# Fitting a minibinder to the strands, loops and helices of PSHAb0060

The site on PSHAb0060, a probable transcriptional regulatory protein from Pseudoalteromonas translucida, poses a mixed chemical problem. It offers a strand with backbone groups to pair, nonpolar prolines and an isoleucine to cover, and acidic and basic side chains close by. A binder has to shield the greasy parts from water without leaving polar groups short of partners.

Target sequence: MGRAFEVRKSSMAKTANAKTKVNSKYGKEIYVAAKNGEPDPDVNQTLRRLIEKAKKDQVPAHVIEKAIEKAAGGAGEDYSTARYEGYGPGNCMVIVDCLTDNPNRTIKDVRLPFTKTDSKIGTPGCVAHMFDHFAVLGFSGDDDEVVLEALMMADVDVTDVEVEDGKVSVFAPHTEYFKAKTALEEAFEGINFEVDEITFVPQVHIEITDEEVIANFDKFITMLEDCDDVQNIYHNAIIKN

Starting 79-residue minibinder: HSKKYKIIVLPGEVKSGEEAERIVLEMNEKGEVDIEEEDYTFVFKNGDSFILVVADDGELWFPTIENVTEEKLIRLLEK

A model of the two together, with the target as the first chain:
Amino acid sequence: MGRAFEVRKSSMAKTANAKTKVNSKYGKEIYVAAKNGEPDPDVNQTLRRLIEKAKKDQVPAHVIEKAIEKAAGGAGEDYSTARYEGYGPGNCMVIVDCLTDNPNRTIKDVRLPFTKTDSKIGTPGCVAHMFDHFAVLGFSGDDDEVVLEALMMADVDVTDVEVEDGKVSVFAPHTEYFKAKTALEEAFEGINFEVDEITFVPQVHIEITDEEVIANFDKFITMLEDCDDVQNIYHNAIIKN
Amino acid sequence: HSKKYKIIVLPGEVKSGEEAERIVLEMNEKGEVDIEEEDYTFVFKNGDSFILVVADDGELWFPTIENVTEEKLIRLLEK
Repeated sequence: MGRAFEVRKSSMAKTANAKTKVNSKYGKEIYVAAKNGEPDPDVNQTLRRLIEKAKKDQVPAHVIEKAIEKAAGGAGEDYSTARYEGYGPGNCMVIVDCLTDNPNRTIKDVRLPFTKTDSKIGTPGCVAHMFDHFAVLGFSGDDDEVVLEALMMADVDVTDVEVEDGKVSVFAPHTEYFKAKTALEEAFEGINFEVDEITFVPQVHIEITDEEVIANFDKFITMLEDCDDVQNIYHNAIIKN
Repeated sequence: HSKKYKIIVLPGEVKSGEEAERIVLEMNEKGEVDIEEEDYTFVFKNGDSFILVVADDGELWFPTIENVTEEKLIRLLEK
């Protein structure tokens, strides 16, 4: 089981999250993308991607529309991105990405999961260099050569194409996302992306097998996910029961 | 409750969180600040982003802040 499997597993877990939490996170991301750029998805690729992804995850249209309207109105909250790095239970490497309109509140909220599980906050850059910022596109298939050829013909700077158990996983630098996705959609009619992520992929994993450490890891992740300001949690832990 | 931090904006850029931490600890050793007795948010520029060193109850925290101007960041921190 390699990194492609772990990315698929993480992507599926995000889809299984409570509907209210999923709607709220998409609404905030769509709002920020629309406010920081054009509120028109026809000219704002980041906004268009978020809308398409939200629809695929069954976010109601009114949540999407309200977020765009709020951004276009100009009276809403000013958000910034805050990133925390450190080590979680079992000494796994952790990156916590937040969207915040109150950095002082965010620090207090993020501190608690770390202290409650005896985890350690680090300085910026302490673990980020052990992750790659990839576009990851996963779909059904069994022929990595055909996929690689399609990407190369479109001049995509692809990092890797992996095949396992009838699943193809494409890894490219995050900056290649739109070019890679377009190339695949043009080459393979009706392609369905089961994985469609711009994410941090760990270069190495750590296995956690101890029941007490697993319990602390679950607590750590659950508490972070319950923080309204936390948008994404990246880590290199593999839970082995 | 609204807790107020003394906001200190440092000139120039830092290359890393470790450099930002070292500068704060040097200021504290020289007596220019007192992180054991007071709460601070130190703001360092790092390329297109900011590294904060937040001294709160004698502990240091190191968020990286992106997608914001310095003026907007200061306004957010004053909330």

All structures and binding changes here come from a computer model that judges predicted interfaces, and none is measured. Each design makes one swap in the reference, meaning the best design so far. At first, this is the starting binder, whose strand 4 pairs with the target's strand at Thr81 and Arg83.

## Strand 4 and helix 1

Is there any binding benefit from swapping Phe62 to Leu in the binder's strand 4?

Result: No predicted benefit, and no harm. Leucine rests against target Thr123 and Pro124 just as phenylalanine does, so this loop seems not to need an aromatic ring. The reference keeps Phe62.

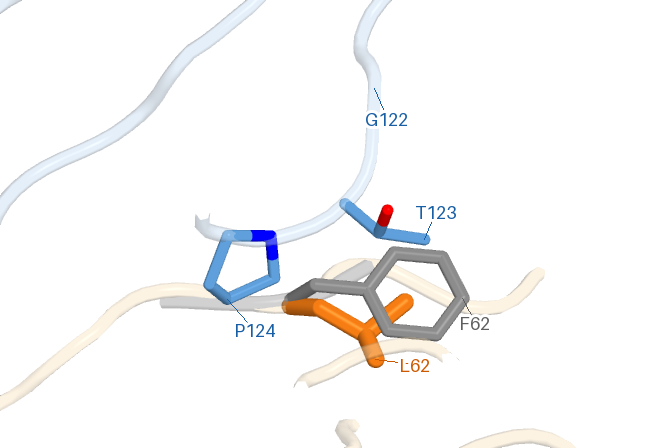
Binder Phe62 to Leu beside target Gly122, Thr123 and Pro124, with the old side chain gray, the new one orange and the target's residues blue. These views use one predicted model apiece and draw its polar contacts as dashes; some don't hold up in repeat predictions, and the text doesn't count them.

Could Ile65 to Asn, also in strand 4, cost the binder some of its grip on the target?

Result: Yes, the predicted grip loosens greatly. Isoleucine sits against target Ala82, whereas with asparagine the model cannot place the binder reliably. A polar amide is probably a poor partner for alanine's methyl group, and asparagine also favors strands less than isoleucine does. Ile65 stays.

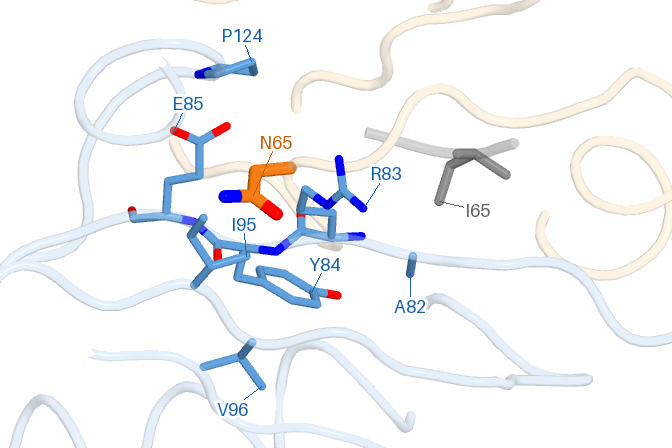
Binder Ile65 to Asn, laid onto the earlier design's pose, with target Ala82, Arg83, Tyr84 and nearby residues.

After Gly17 to Ser in helix 1, does the binder attach better than before?

Result: No, it is predicted to attach far less well. Glycine only grazes target Thr123 and Pro124, and the serine design has no dependable pose. There may be no room here for even a small side chain, though the contacts do not establish that. The starting binder remains the reference.

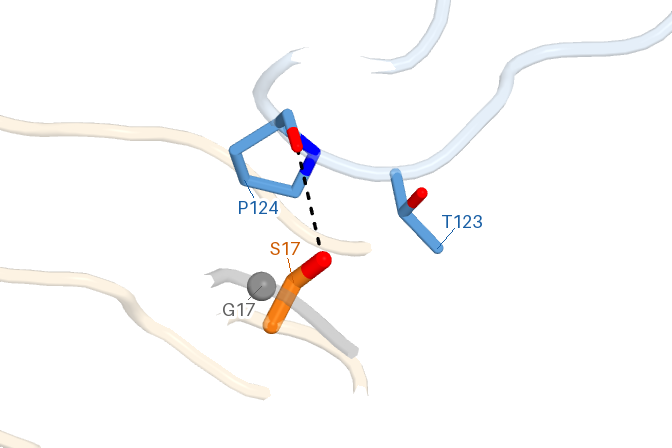
Binder Gly17 to Ser near target Thr123 and Pro124.

## Helix 2 and strand 4

Does binding gain anything from Leu76 to Gln in the binder's helix 2?

Result: Yes, there is a predicted benefit, and this design becomes the reference. Leucine lies against target Asp101 and Pro103. Glutamine keeps both contacts and adds hydrogen bonds to target Ser80 and the backbone of target Asp78. Its amide apparently satisfies polar groups that leucine cannot.

Elsewhere, binder Thr41 gains a hydrogen bond to target Asn104 and binder Ile65 reaches target Pro103, while binder Lys79 loses its hydrogen bond to the backbone of target Asp101.

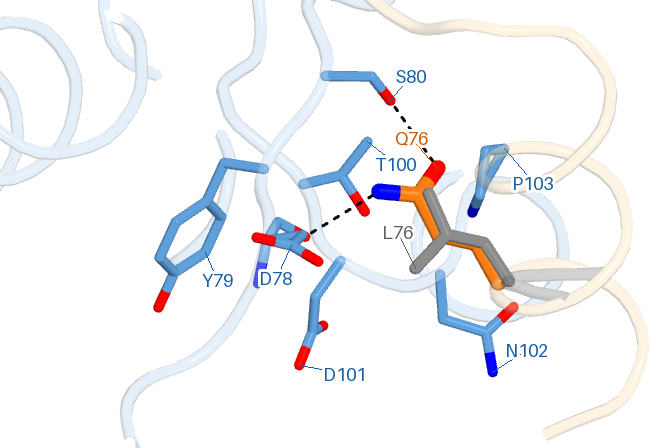
Binder Leu76 to Gln among target Asp78, Ser80, Asp101, Pro103 and their neighbors.

Could Lys72 to Tyr, one turn earlier in that helix, weaken the binder's hold?

Result: Yes, the modelled hold is much weaker, so Lys72 stays. Both side chains touch target Asp78, but only lysine brings a positive charge to that acid, and the two form a salt bridge in the starting model. The bulky ring may also shift the binder. Its Val54 and Pro63 gain contact with target Ile107, but its Glu18 and Thr41 lose their hydrogen bonds to the target, and its Ile65 leaves target Pro103.

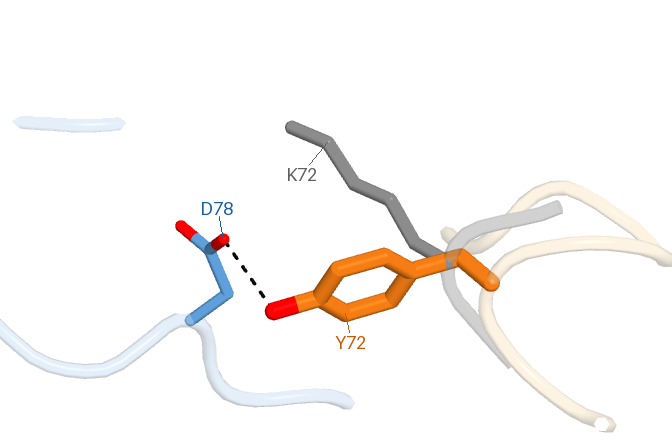
Binder Lys72 to Tyr next to target Asp78.

Does the binder attach better after Glu66 to Gln in strand 4?

Result: No, it is expected to attach about as before. Either residue makes a backbone-to-backbone hydrogen bond with target Thr81. That bond does not involve the side chain, which likely explains why removing the charge matters so little. Glu66 is retained.

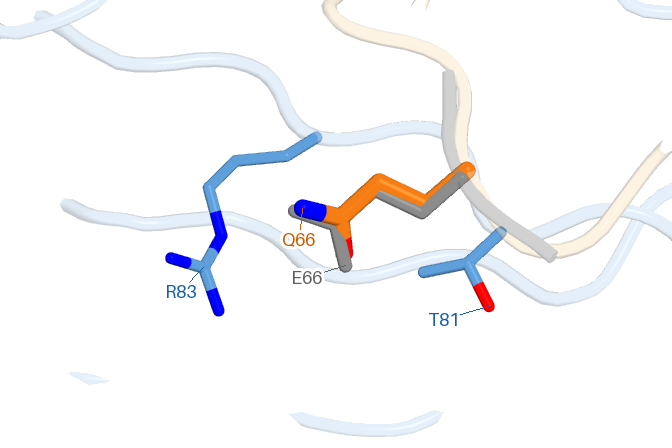
Binder Glu66 to Gln with target Thr81 and Arg83.

Is there any binding benefit from Ile65 to Val in the same strand?

Result: The model sees neither benefit nor harm, and Ile65 stays. Valine, one carbon smaller, still covers target Ala82 but no longer reaches target Pro103. Together with the asparagine design, this suggests that a nonpolar, strand-favoring residue matters more here than the extra reach.

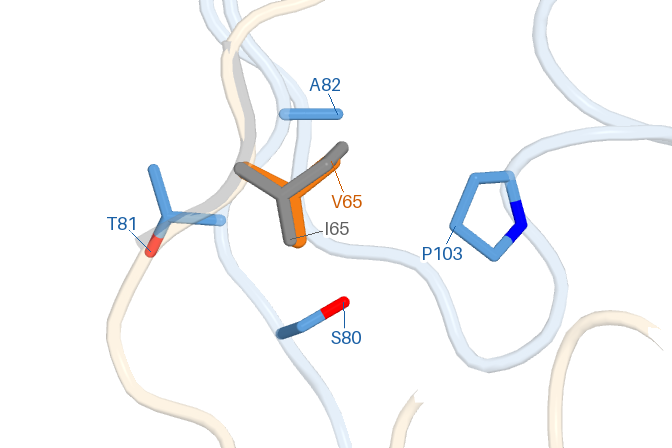
Binder Ile65 to Val with target Ser80, Thr81, Ala82 and Pro103.

Could Phe62 to Tyr in strand 4 cost the binder some grip?

Result: No, the computed grip stays about as before. Tyrosine's ring meets target Thr123 and Pro124 as phenylalanine's does, and its hydroxyl adds no hydrogen bond to the target. Leucine, phenylalanine and tyrosine all seem to supply enough nonpolar surface. Phe62 remains in the reference.

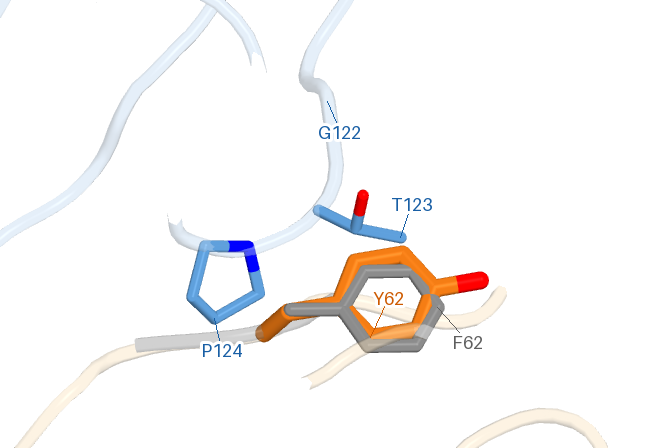
Binder Phe62 to Tyr beside target Gly122, Thr123 and Pro124.

## The binder's loops and helices

After Lys3 to Ala in the binder's N-terminal loop, is attachment better than before?

Result: No, predicted attachment is poorer, and Lys3 is kept. This lysine lies along target Lys108 and makes a backbone hydrogen bond with it, while alanine only brushes it. Removing a positive charge near another might look helpful, but the long side chain apparently offers useful packing and may hold the loop in position.

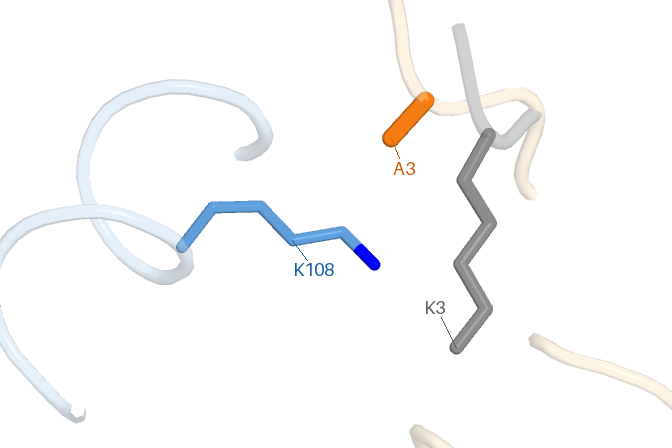
Binder Lys3 to Ala beside target Lys108.

Is any binding benefit to be had from Gln76 to Lys in helix 2?

Result: None. The swap is a predicted liability, so Gln76 stays. Lysine keeps the hydrogen bond to the backbone of target Asp78 and touches that residue and target Pro103, but it gives up the bond to target Ser80 and the contact with target Asp101. The binder also loses the hydrogen bond from its Thr41, the packing of its Ile65 on target Pro103, and a salt bridge from its Lys79 to target Glu77.

Of the three residues tried here, only glutamine bonds to both Asp78 and Ser80 of the target. That double link appears more valuable than a positive charge near the acids.

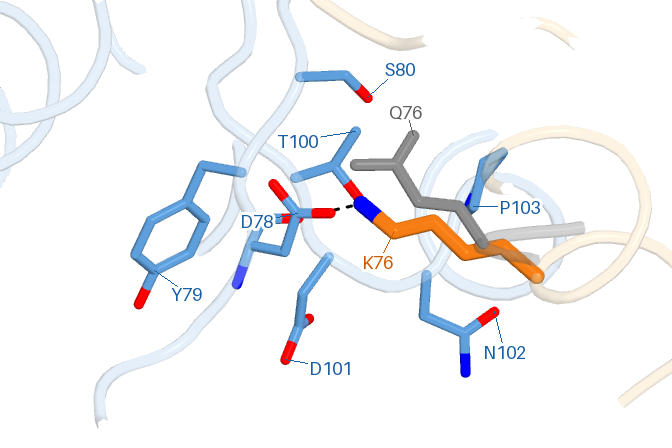
Binder Gln76 to Lys among target Asp78, Ser80, Asp101, Pro103 and their neighbors.

Could Glu18 to Met in helix 1 loosen the binder's grip?

Result: Yes, the model predicts a far looser grip. Glutamate forms a hydrogen bond with target Thr123, whereas methionine, a poor hydrogen-bond partner, hardly meets it. The salt bridge from binder Glu59 to target Arg111 also disappears, as do the links from binder Thr41 to target Asn104 and from binder Ile65 to target Pro103. The cost may therefore reflect a wider shift as well as the missing bond. Glu18 stays.

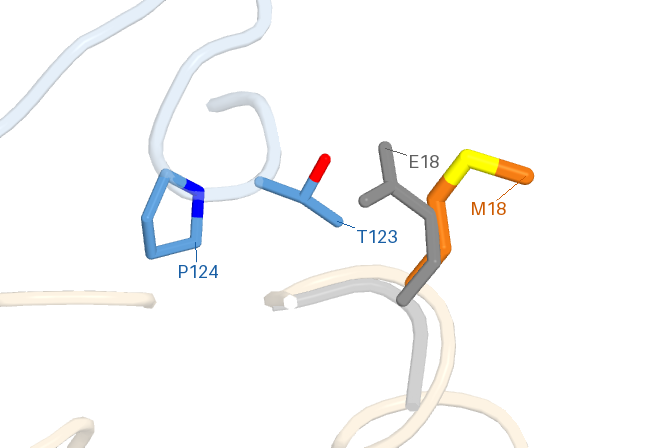
Binder Glu18 to Met near target Thr123 and Pro124.

Does the binder attach better after Val68 to Met, in the loop following strand 4?

Result: No, it is expected to attach less well, and Val68 is retained. Valine touches target Ser80, and methionine extends to target Asp78 and Tyr79 too. However, salt bridges from binder Glu59 to target Arg111 and from binder Lys79 to target Asp101 are lost. The longer side chain may crowd this largely polar patch, so touching more residues need not mean fitting better.

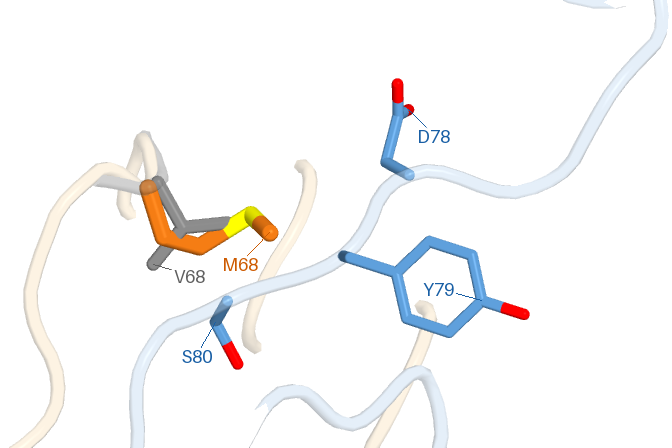
Binder Val68 to Met with target Asp78, Tyr79 and Ser80.

## Helix 2 and strands 3 and 4

Is there any binding benefit from Leu73 to Tyr in the binder's helix 2?

Result: None. The model treats it as a severe liability. Leucine makes only glancing contact with target Pro103, and with tyrosine no trustworthy complex emerges. So small a contact does not explain the result, but the larger ring may disturb the binder's own packing. Leu73 stays.

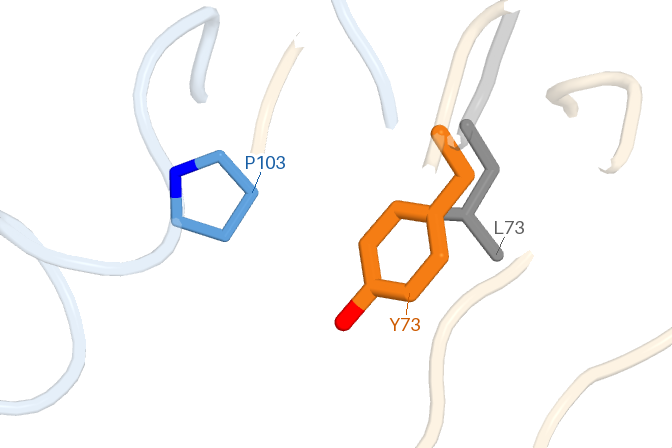
Binder Leu73 to Tyr near target Pro103.

Could Leu52 to Tyr in strand 3 cost the binder some of its hold?

Result: Yes, the predicted hold weakens sharply. This leucine also just skims target Pro103, and the tyrosine design leaves the binder's position uncertain. The space may be too tight for a ring with a polar tip, although there are no reliable new contacts to confirm this. Leu52 is kept.

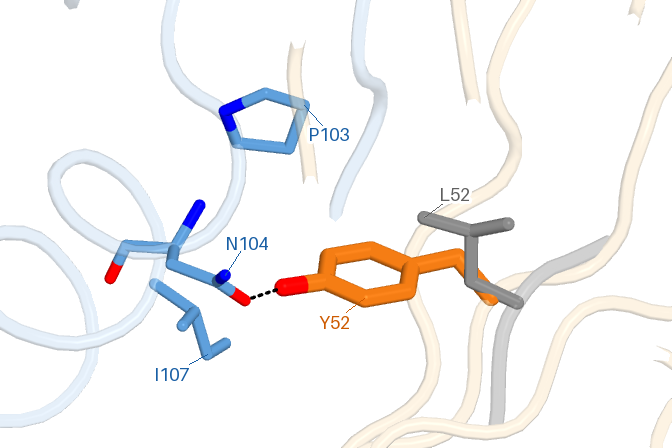
Binder Leu52 to Tyr near target Pro103, Asn104 and Ile107.

After Pro63 to Gln in strand 4, does the binder attach better than before?

Result: Yes, it is predicted to attach far better, and this design becomes the reference. Proline rests only against target Tyr84. Glutamine keeps that contact, extends to target Pro103 and Ile107, and makes hydrogen bonds to Tyr84 and the backbone of Pro103. It appears to link the target's strand and helix, filling space while finding partners for its amide. Replacing proline may also give the binder a more regular strand. The gain comes despite the loss of the salt bridge from binder Glu59 to target Arg111.

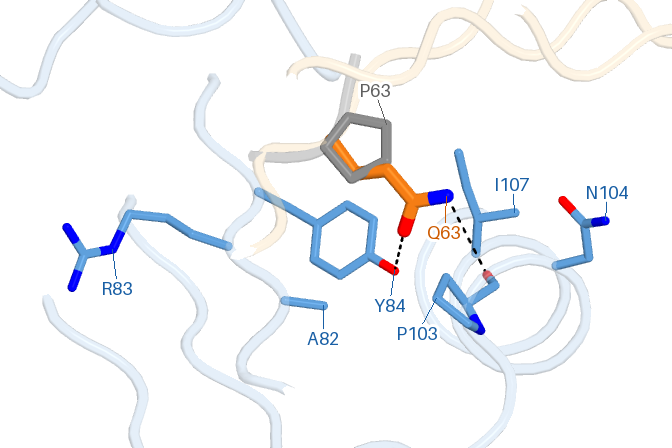
Binder Pro63 to Gln among target Tyr84, Pro103, Ile107 and their neighbors.

## The whole interface

The best design carries two swaps, Leu76 to Gln and Pro63 to Gln. It is predicted to bind far better than the starting binder, and the model is confident of its interface.

Final sequence: HSKKYKIIVLPGEVKSGEEAERIVLEMNEKGEVDIEEEDYTFVFKNGDSFILVVADDGELWFQTIENVTEEKLIRQLEK

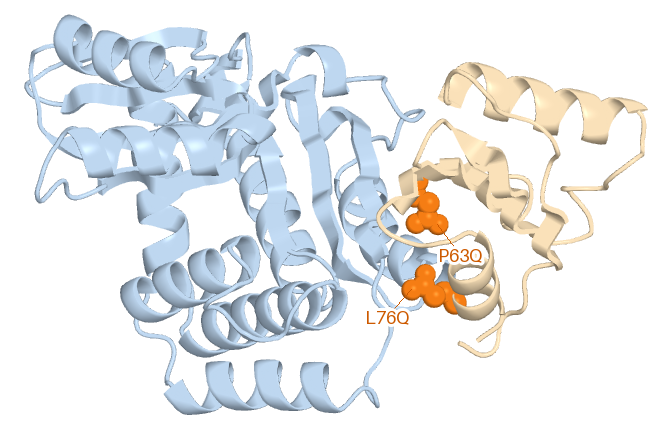
The final complex, with the target pale blue, the binder pale orange and the side chains that differ from the start as orange spheres.

The predictions favor a paired strand with well-placed amides beside it. Binder Thr64 and Glu66 bond through their backbones to target Arg83 and Thr81. Glutamine at binder position 63 links target Tyr84 to Pro103, and glutamine at 76 links target Asp78 to Ser80.

Nonpolar cover suits binder position 65, with isoleucine or valine over target Ala82, and position 62, with phenylalanine, leucine or tyrosine over target Thr123 and Pro124. Binder Trp61 and Val54 cover target Ile107, and binder Asp56 pairs with target Arg111, though none of these three is tested by a swap.

The model also favors keeping binder Lys72 by target Asp78, Lys3 by target Lys108, and Glu18, although the last one's hydrogen bond to target Thr123 is not seen in the final complex. It disfavors asparagine at binder position 65, lysine at 76 and added bulk at Gly17, Leu52, Val68 and Leu73, even where the original residue scarcely meets the target.